A minibinder against the putative phosphohistidine phosphatase SixA from Cardiobacterium

A histidine near the start of the SixA chain, the residue that carries the phosphoryl group during catalysis in this enzyme family, marked the binding site. Around it lay arginines, further histidines and loops bearing tyrosines and prolines. The binder was a helical protein of 76 residues. All structures and binding effects described here were computed, and none was measured.

Target sequence: MQLILWRHASASHYTGYDRALDPVGHKQAEQGGQWLAAHYPATPVYTSSALRAQETAAHYPQPAQAFSALNPGKSANAILDFLLESGEERLIAVGHLPWIGQLAAHLRGEHGYFPFNHGMILVFDGDTSGWQMRASFQPQPVSG

Starting binder: SKADKKKLKQYLEDIEELEGDIEYDKFVLKDPKYYKNPAVKARTEKEYKKAKKQLKKVKKELKELKKRMKKKKKKQ

Here is the predicted structure of the unmutated complex.
């Protein structure tokens, strides 16, 4: 399985009662979405139910499915199990700290946390017997 | 109301994430594995400042929501 972890981009604006991407976040997500489209086309996307995760995914040209199972406060192990149950050969998951940083560290064979920045993408190949990080993308600094 | 309860839950989840972001940034800045990398250190310091500012804003908005919900309950 190829698992692509995408931390939601910068979010500081509210639309009603949920936090939305700010202009910097939209530029971060645009860069990430373009990078994903160029390197990992036609890939299914899961997001949390948070607006900021859904807006991040919207910069990638595939429909996304939102799941509360990916919301903040979930365990990294529960997240991994949920993602593996998708049955997909390749899956993009848009999520949140702390779980996305804990999961990234686990997949790298490390303890603690991976410093997962807003809009950052990590690509892993593997299964429960072992994982290998294949690629990463960090959005370029934007004025904001 | 159901809408207010959903908003309250969303703010609490957002605060939990932001507090996690701040703690994670502190961890990165103290861990020799990471802070010795100037690019990681610089990005992490910038993220830490932004997360603290955002947390303050979200806590203010939560306080305003709780205040509105309390007034609405008194009218019933």
């Amino acid at each position: 399985m190829q698992l692509i972890l995408w931390r939601h981009a910068s979010a500081s604006h509210y639309t009603g009662y949920d936090r939305a991407l700010d202009p910097v976040g939209h530029k971060q997500a645009e860069q990430g979405g373009q990078w994903l489209a160029a390197h990992y086309p036609a890939t299914p996307v899961y997001t949390s139910s948070a607006l900021r995760a859904q807006e991040t995914a919207a910069h990638y040209p595939q429909p996304a499915q939102a799941f509360s199972a990916l919301n903040p406060g979930k365990s990294a192990n529960a997240i991994l199990d949920f993602l593996l149950e998708s049955g997909e050969e390749r899956l993009i998951a848009v999520g949140h700290l702390p779980w996305i940083g804990q999961l990234a560290a686990h997949l790298r064979g490390e303890h603690g946390y991976f410093p997962f920045n807003h809009g950052m993408i990590l690509v892993f190949d593997g299964d429960t017997s072992g994982w290998q990080m294949r690629a990463s993308f960090q959005p370029q600094p934007v004025s904001g | 109301s159901k809408a207010d309860k959903k908003k309250l839950k969303q703010y609490l989840e957002d605060i939990e994430e932001l507090e996690g972001d701040i703690e994670y940034d502190k961890f990165v800045l103290k861990d020799p594995k990471y802070y010795k990398n100037p690019a990681v250190k610089a990005r992490t310091e910038k993220e830490y400042k932004k997360a603290k500012k955002q947390l303050k804003k979200v806590k203010k908005e939560l306080k305003e929501l709780k205040k509105r919900m309390k007034k609405k309950k008194k009218k019933q």

The binder laid its first helix across the site, with its second and third helices touching the edges. Each round tested one or two binder swaps on the running best, initially the starting design.

Round 1 made E17→Y in the first helix. The glutamate had formed hydrogen bonds with target H8 and H96 and salt bridges with R19 and R52, and had rested against P72. The swap was predicted to diminish binding and was dropped. The variant could not be placed reliably, but a bulky, neutral ring probably suited this positively charged pocket poorly.

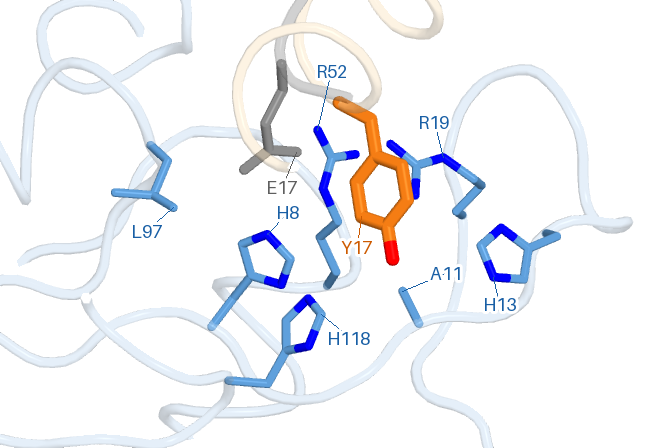
E17→Y near target H8, R19 and R52, with the old side chain in gray, the new one in orange and target residues in blue. Each close-up shows one of several predicted models, with close polar atoms joined by dashes; the description keeps to bonds found in a majority of the models.

Round 2 combined Q10→M and D14→M, both in the first helix. Q10 had only grazed target Y17 and D18, while D14 had hydrogen-bonded to Y14 and paired with R19 and R52. The pair underperformed in silico and was discarded, leaving no trustworthy model of the complex. Losing a polar partner for the arginines was a plausible cause, though the two swaps could not be separated.

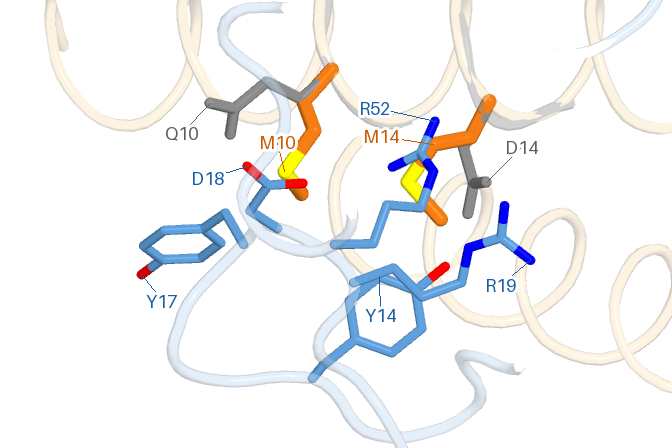
Q10→M and D14→M overlaid on the earlier pose, with target Y14, Y17, D18, R19 and R52.

Round 3 tried Y34→L in the second helix, where the tyrosine had touched target P115 and hydrogen-bonded to the backbone of Y113. Predicted binding was about the same, so Y34 stayed. The leucine made no consistent contact, which suggested that this outlying position contributed little.

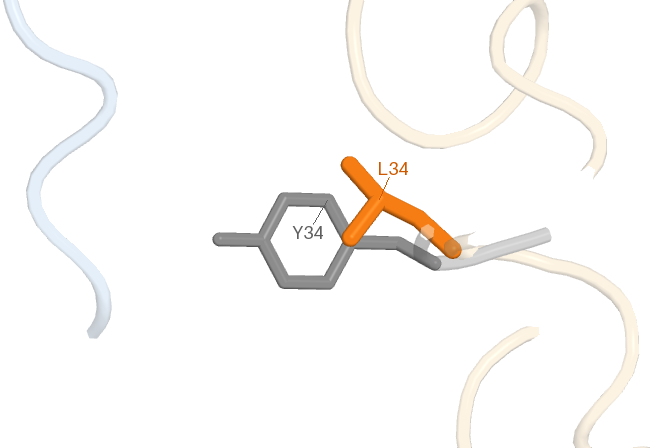
Y34→L with the old binder overlaid on the new pose and no target residue near enough to draw.

Round 4 introduced D14→P, replacing the aspartate that engaged target Y14, R19 and R52. By the model, this variant was less likely to bind, and it was set aside. Its position on the target was uncertain. Proline offered the arginines no hydrogen-bonding side chain and may also have bent the helix.

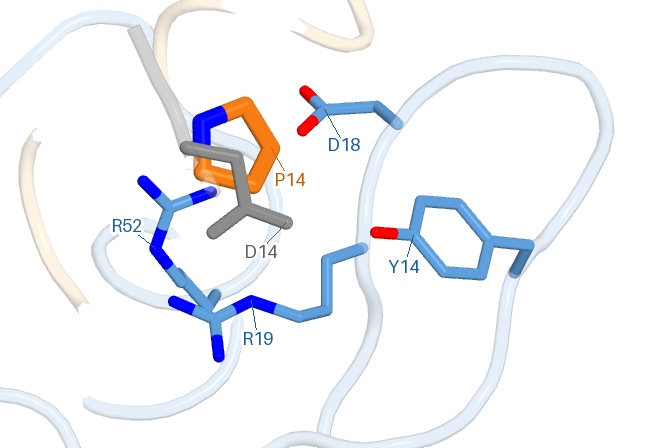
D14→P overlaid on the earlier pose, with target Y14, D18, R19 and R52.

Round 5 tested E17→H, at the glutamate held among target H8, H96, R19 and R52. The swap was computed to be unfavorable and was not kept. No dependable pose emerged. Histidine can form hydrogen bonds but lacks a negative charge, so polarity alone seemed insufficient here.

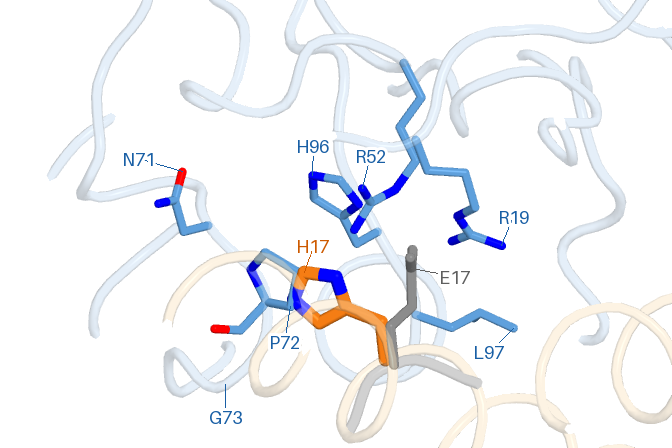
E17→H overlaid on the earlier pose, with target R19, R52, P72 and H96 among the residues shown.

Round 6 made Y24→K, farther along the first helix. The tyrosine had lain against target L97, Y113, F114 and P115 and hydrogen-bonded to the F114 backbone. The swap was predicted to boost binding greatly and became the running best. The lysine kept the contacts with L97, Y113 and P115 and hydrogen-bonded to N117, although it sat near the like-charged R7. The binder also shifted, bringing its Q10 against target G16 and its Y11 against T15 and G16, while E17 left P72. A slimmer, flexible side chain may have let the whole helix settle better.

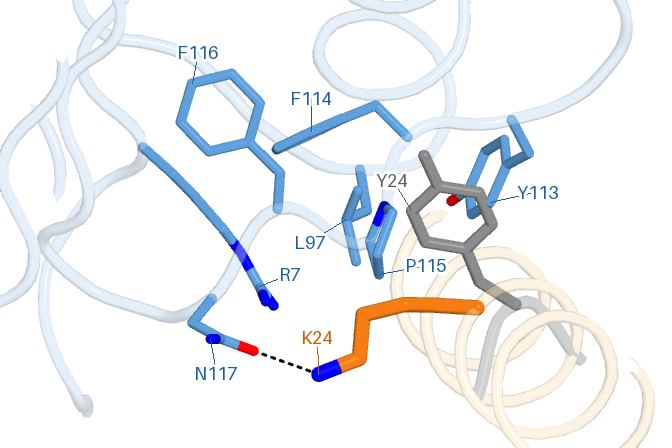
Y24→K with target R7, L97, Y113, F114, P115, F116 and N117.

Round 7 paired E16→D in the first helix with V58→F in the third. E16 had touched target P72 and G73, and V58 had touched T15. The pair was computed to be roughly neutral and was not adopted. D16 hydrogen-bonded to the G73 backbone, F58 still met T15, and binder D14 gained contacts with T15 and R19. K24 lost its bond to N117, hinting that this bond was not the main benefit of the lysine.

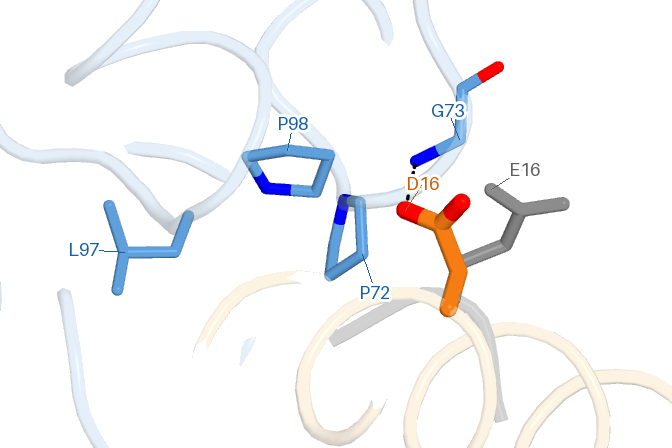
E16→D with target P72, G73, L97 and P98.

Round 8 tried E13→T in the first helix, where the glutamate had hydrogen-bonded to target N71 and leaned on N71 and P72. The swap was predicted to destabilize the complex severely and was rejected. Threonine touched only P72, and binder E17 lost its close fit against H8. Removing a negative charge near target R52, or putting a branched side chain into the helix, might have disturbed the neighboring pocket.

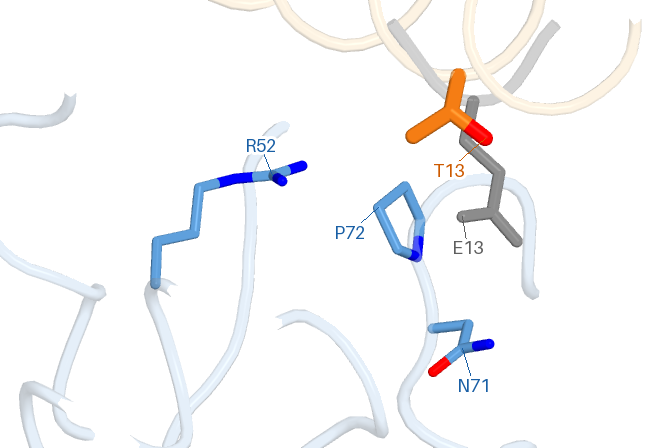
E13→T with target R52, N71 and P72.

Round 9 combined K24→R with K50→Q in the third helix. K24 had touched target L97, Y113 and P115 and bonded to N117, while K50 had only brushed H13. The variant performed about as well in silico, and both lysines stayed. R24 added hydrogen bonds to the backbone of P115 and F116, and Q50 had no lasting contact. Binder D14 lost its salt bridge to R19, so gains and losses may have canceled. Either long, basic side chain appeared to fit position 24.

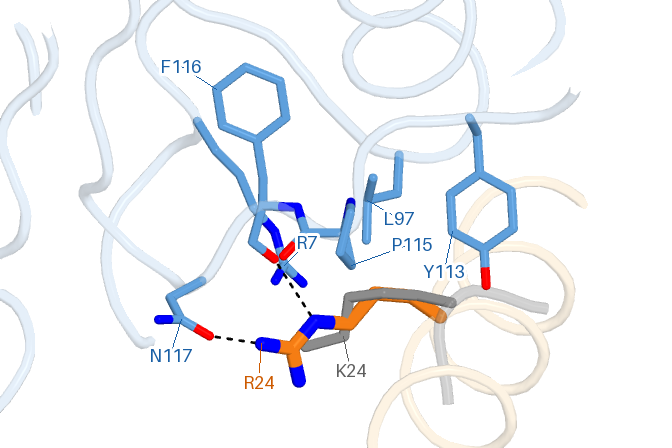
K24→R with target R7, L97, Y113, P115, F116 and N117.

Round 10 made D14→N. In the running best, the aspartate had paired with target R19 and hydrogen-bonded to the G16 backbone. Predicted binding hardly moved, and D14 was retained. Asparagine hydrogen-bonded to R19 and the T15 backbone and rested on Y14. Set beside the methionine and proline variants, this suggested that a small polar group mattered more here than charge.

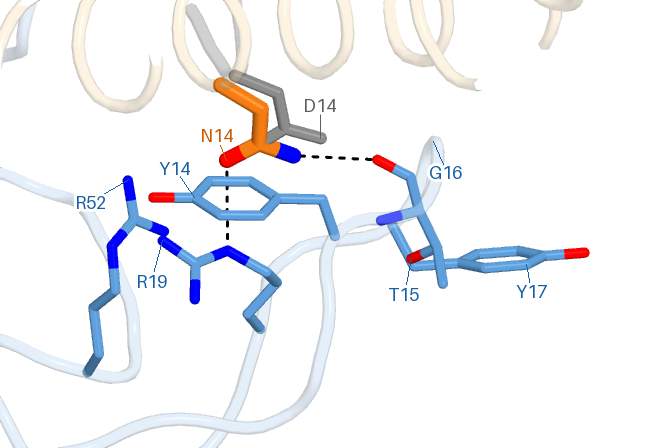
D14→N with target Y14, T15, G16, Y17, R19 and R52.

Round 11 brought together Q10→N and D21→E in the first helix. Q10 had lain against target G16 and Y17, and D21 had formed a salt bridge with R7. The pair was predicted to stabilize the complex and became the running best. N10 kept its neighbors and added a hydrogen bond to the G16 backbone, while E21 preserved the bridge to R7. Binder D14 settled against R19 and E17 regained P72, though a few other contacts loosened. The shorter amide may have met the loop more neatly, or the longer acid may have reached R7 more easily; neither swap was tested alone.

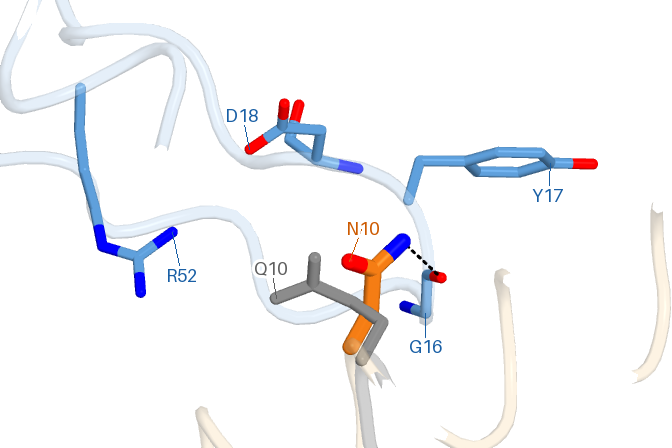
Q10→N with target G16, Y17, D18 and R52.

Round 12 shortened two acids with E13→D and E16→D. E13 had bonded to target N71 and touched P72, and E16 had rested on G73. By the model, the variant was about as likely to bind, so the glutamates remained. D16 bonded to the G73 backbone and touched P98, while D13 kept only P72. Unless D16 compensated, the N71 bond was dispensable, pointing to charge as the more useful feature at position 13.

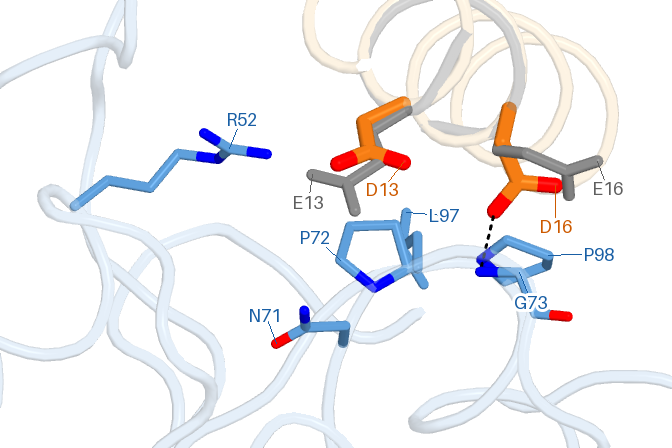
E13→D and E16→D with target R52, N71, P72, G73, L97 and P98.

Round 13 joined E13→P with K33→Y in the second helix. E13 had engaged target N71 and P72, and K33 had sat near the like-charged R108. The pair was computed to be strongly unfavorable and was dropped. P13 touched only P72, Y33 found no regular partner, and binder D14 and E17 lost their close fit against R19 and P72, respectively. Given the threonine result, proline was the likelier cause, since it removed the same charge and could distort the helix, but it was not tested alone.

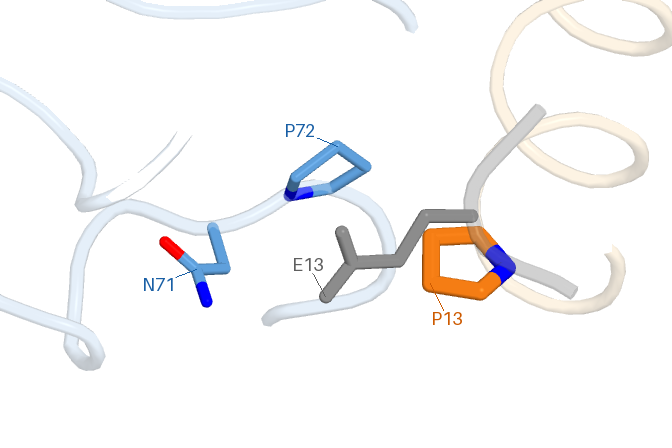
E13→P with target N71 and P72.

Round 14 repeated D14→N on the newer running best, where the aspartate had touched target Y14 and paired with R19. The predicted effect was again negligible, and D14 stayed. Asparagine once more bonded to R19 and the T15 backbone, apparently standing in for the salt bridge, while binder V58 drew away from Y14.

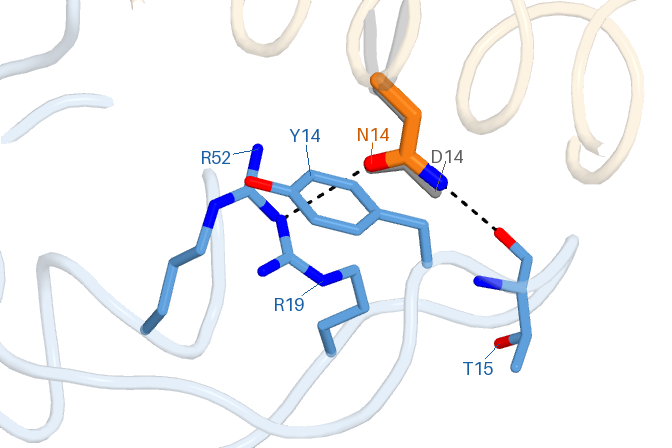
D14→N with target Y14, T15, R19 and R52.

Round 15 tested Y11→L in the first helix, where the tyrosine had rested against target G16. The variant matched the running best in silico and was not carried forward. Leucine made the same contact, so the ring seemed unnecessary. Binder N10 eased away from G16, and E23 from Y113, at no evident cost.

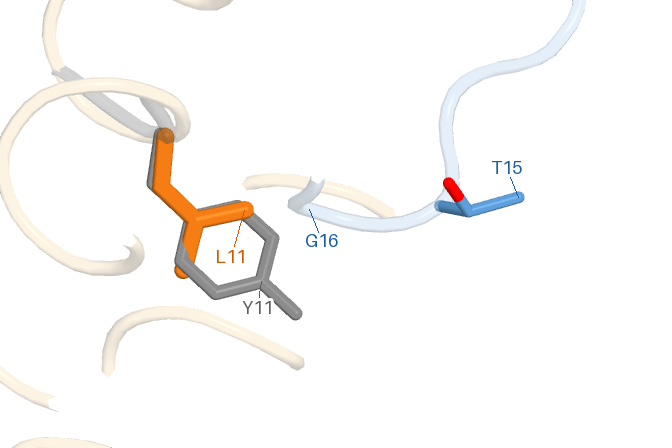
Y11→L with target T15 and G16.

Round 16 made E17→K, at the glutamate bound to target H8, H96, R19 and R52. The swap was predicted to diminish binding sharply and was discarded. The model could not settle on a placement. Like tyrosine and histidine, lysine removed the negative charge, and its positive charge probably repelled the arginines as well.

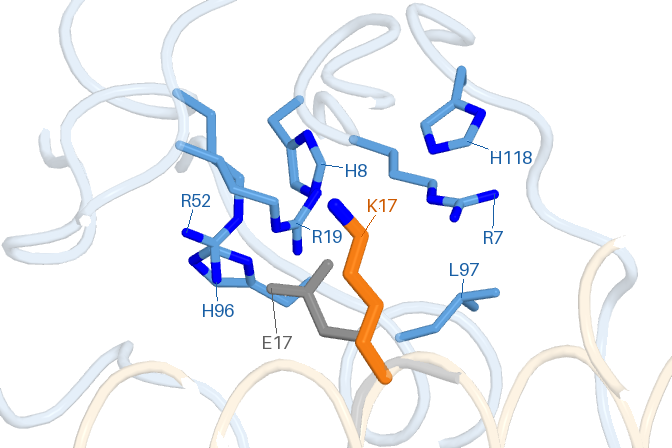
E17→K overlaid on the earlier pose, with target R7, H8, R19, R52, H96, L97 and H118.

The best design overall came from round 11 and carried Q10→N, D21→E and Y24→K. It far outperformed the start in silico, and its interface was predicted with confidence.

Final binder: SKADKKKLKNYLEDIEELEGEIEKDKFVLKDPKYYKNPAVKARTEKEYKKAKKQLKKVKKELKELKKRMKKKKKKQ

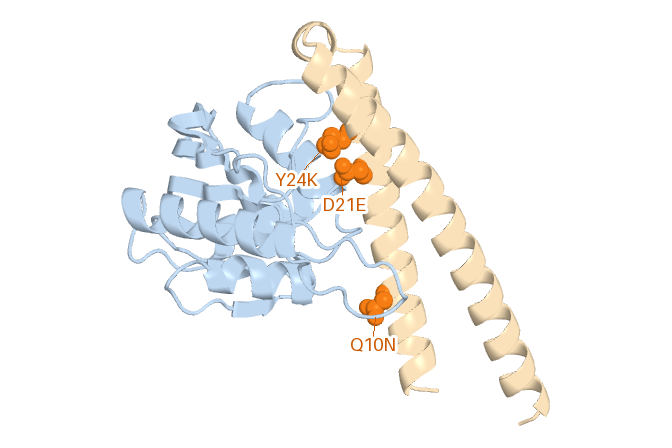
The final complex, with the target in pale blue, the binder in pale orange and the side chains that differ from the start as orange spheres.

The predictions favored a binder whose first helix presented acids to the target's basic pocket. Binder E17 was central, meeting target H8, H96, R19 and R52, and every replacement tried there was computed to be unfavorable. Position 13, beside target N71 and P72, did best with an acid, while position 14 accepted aspartate or asparagine facing R19. N10 against the G16 backbone and E21 against R7 were favored as a pair. At position 24, over target L97, Y113 and P115, lysine was much preferred to tyrosine, and arginine appeared to serve too. Positions 11, 16, 34, 50 and 58 seemed tolerant of the swaps tried. The choices to avoid, by these predictions, were a neutral or positive residue at 17, threonine at 13, proline at 14 and probably at 13, and the methionine pair at 10 and 14.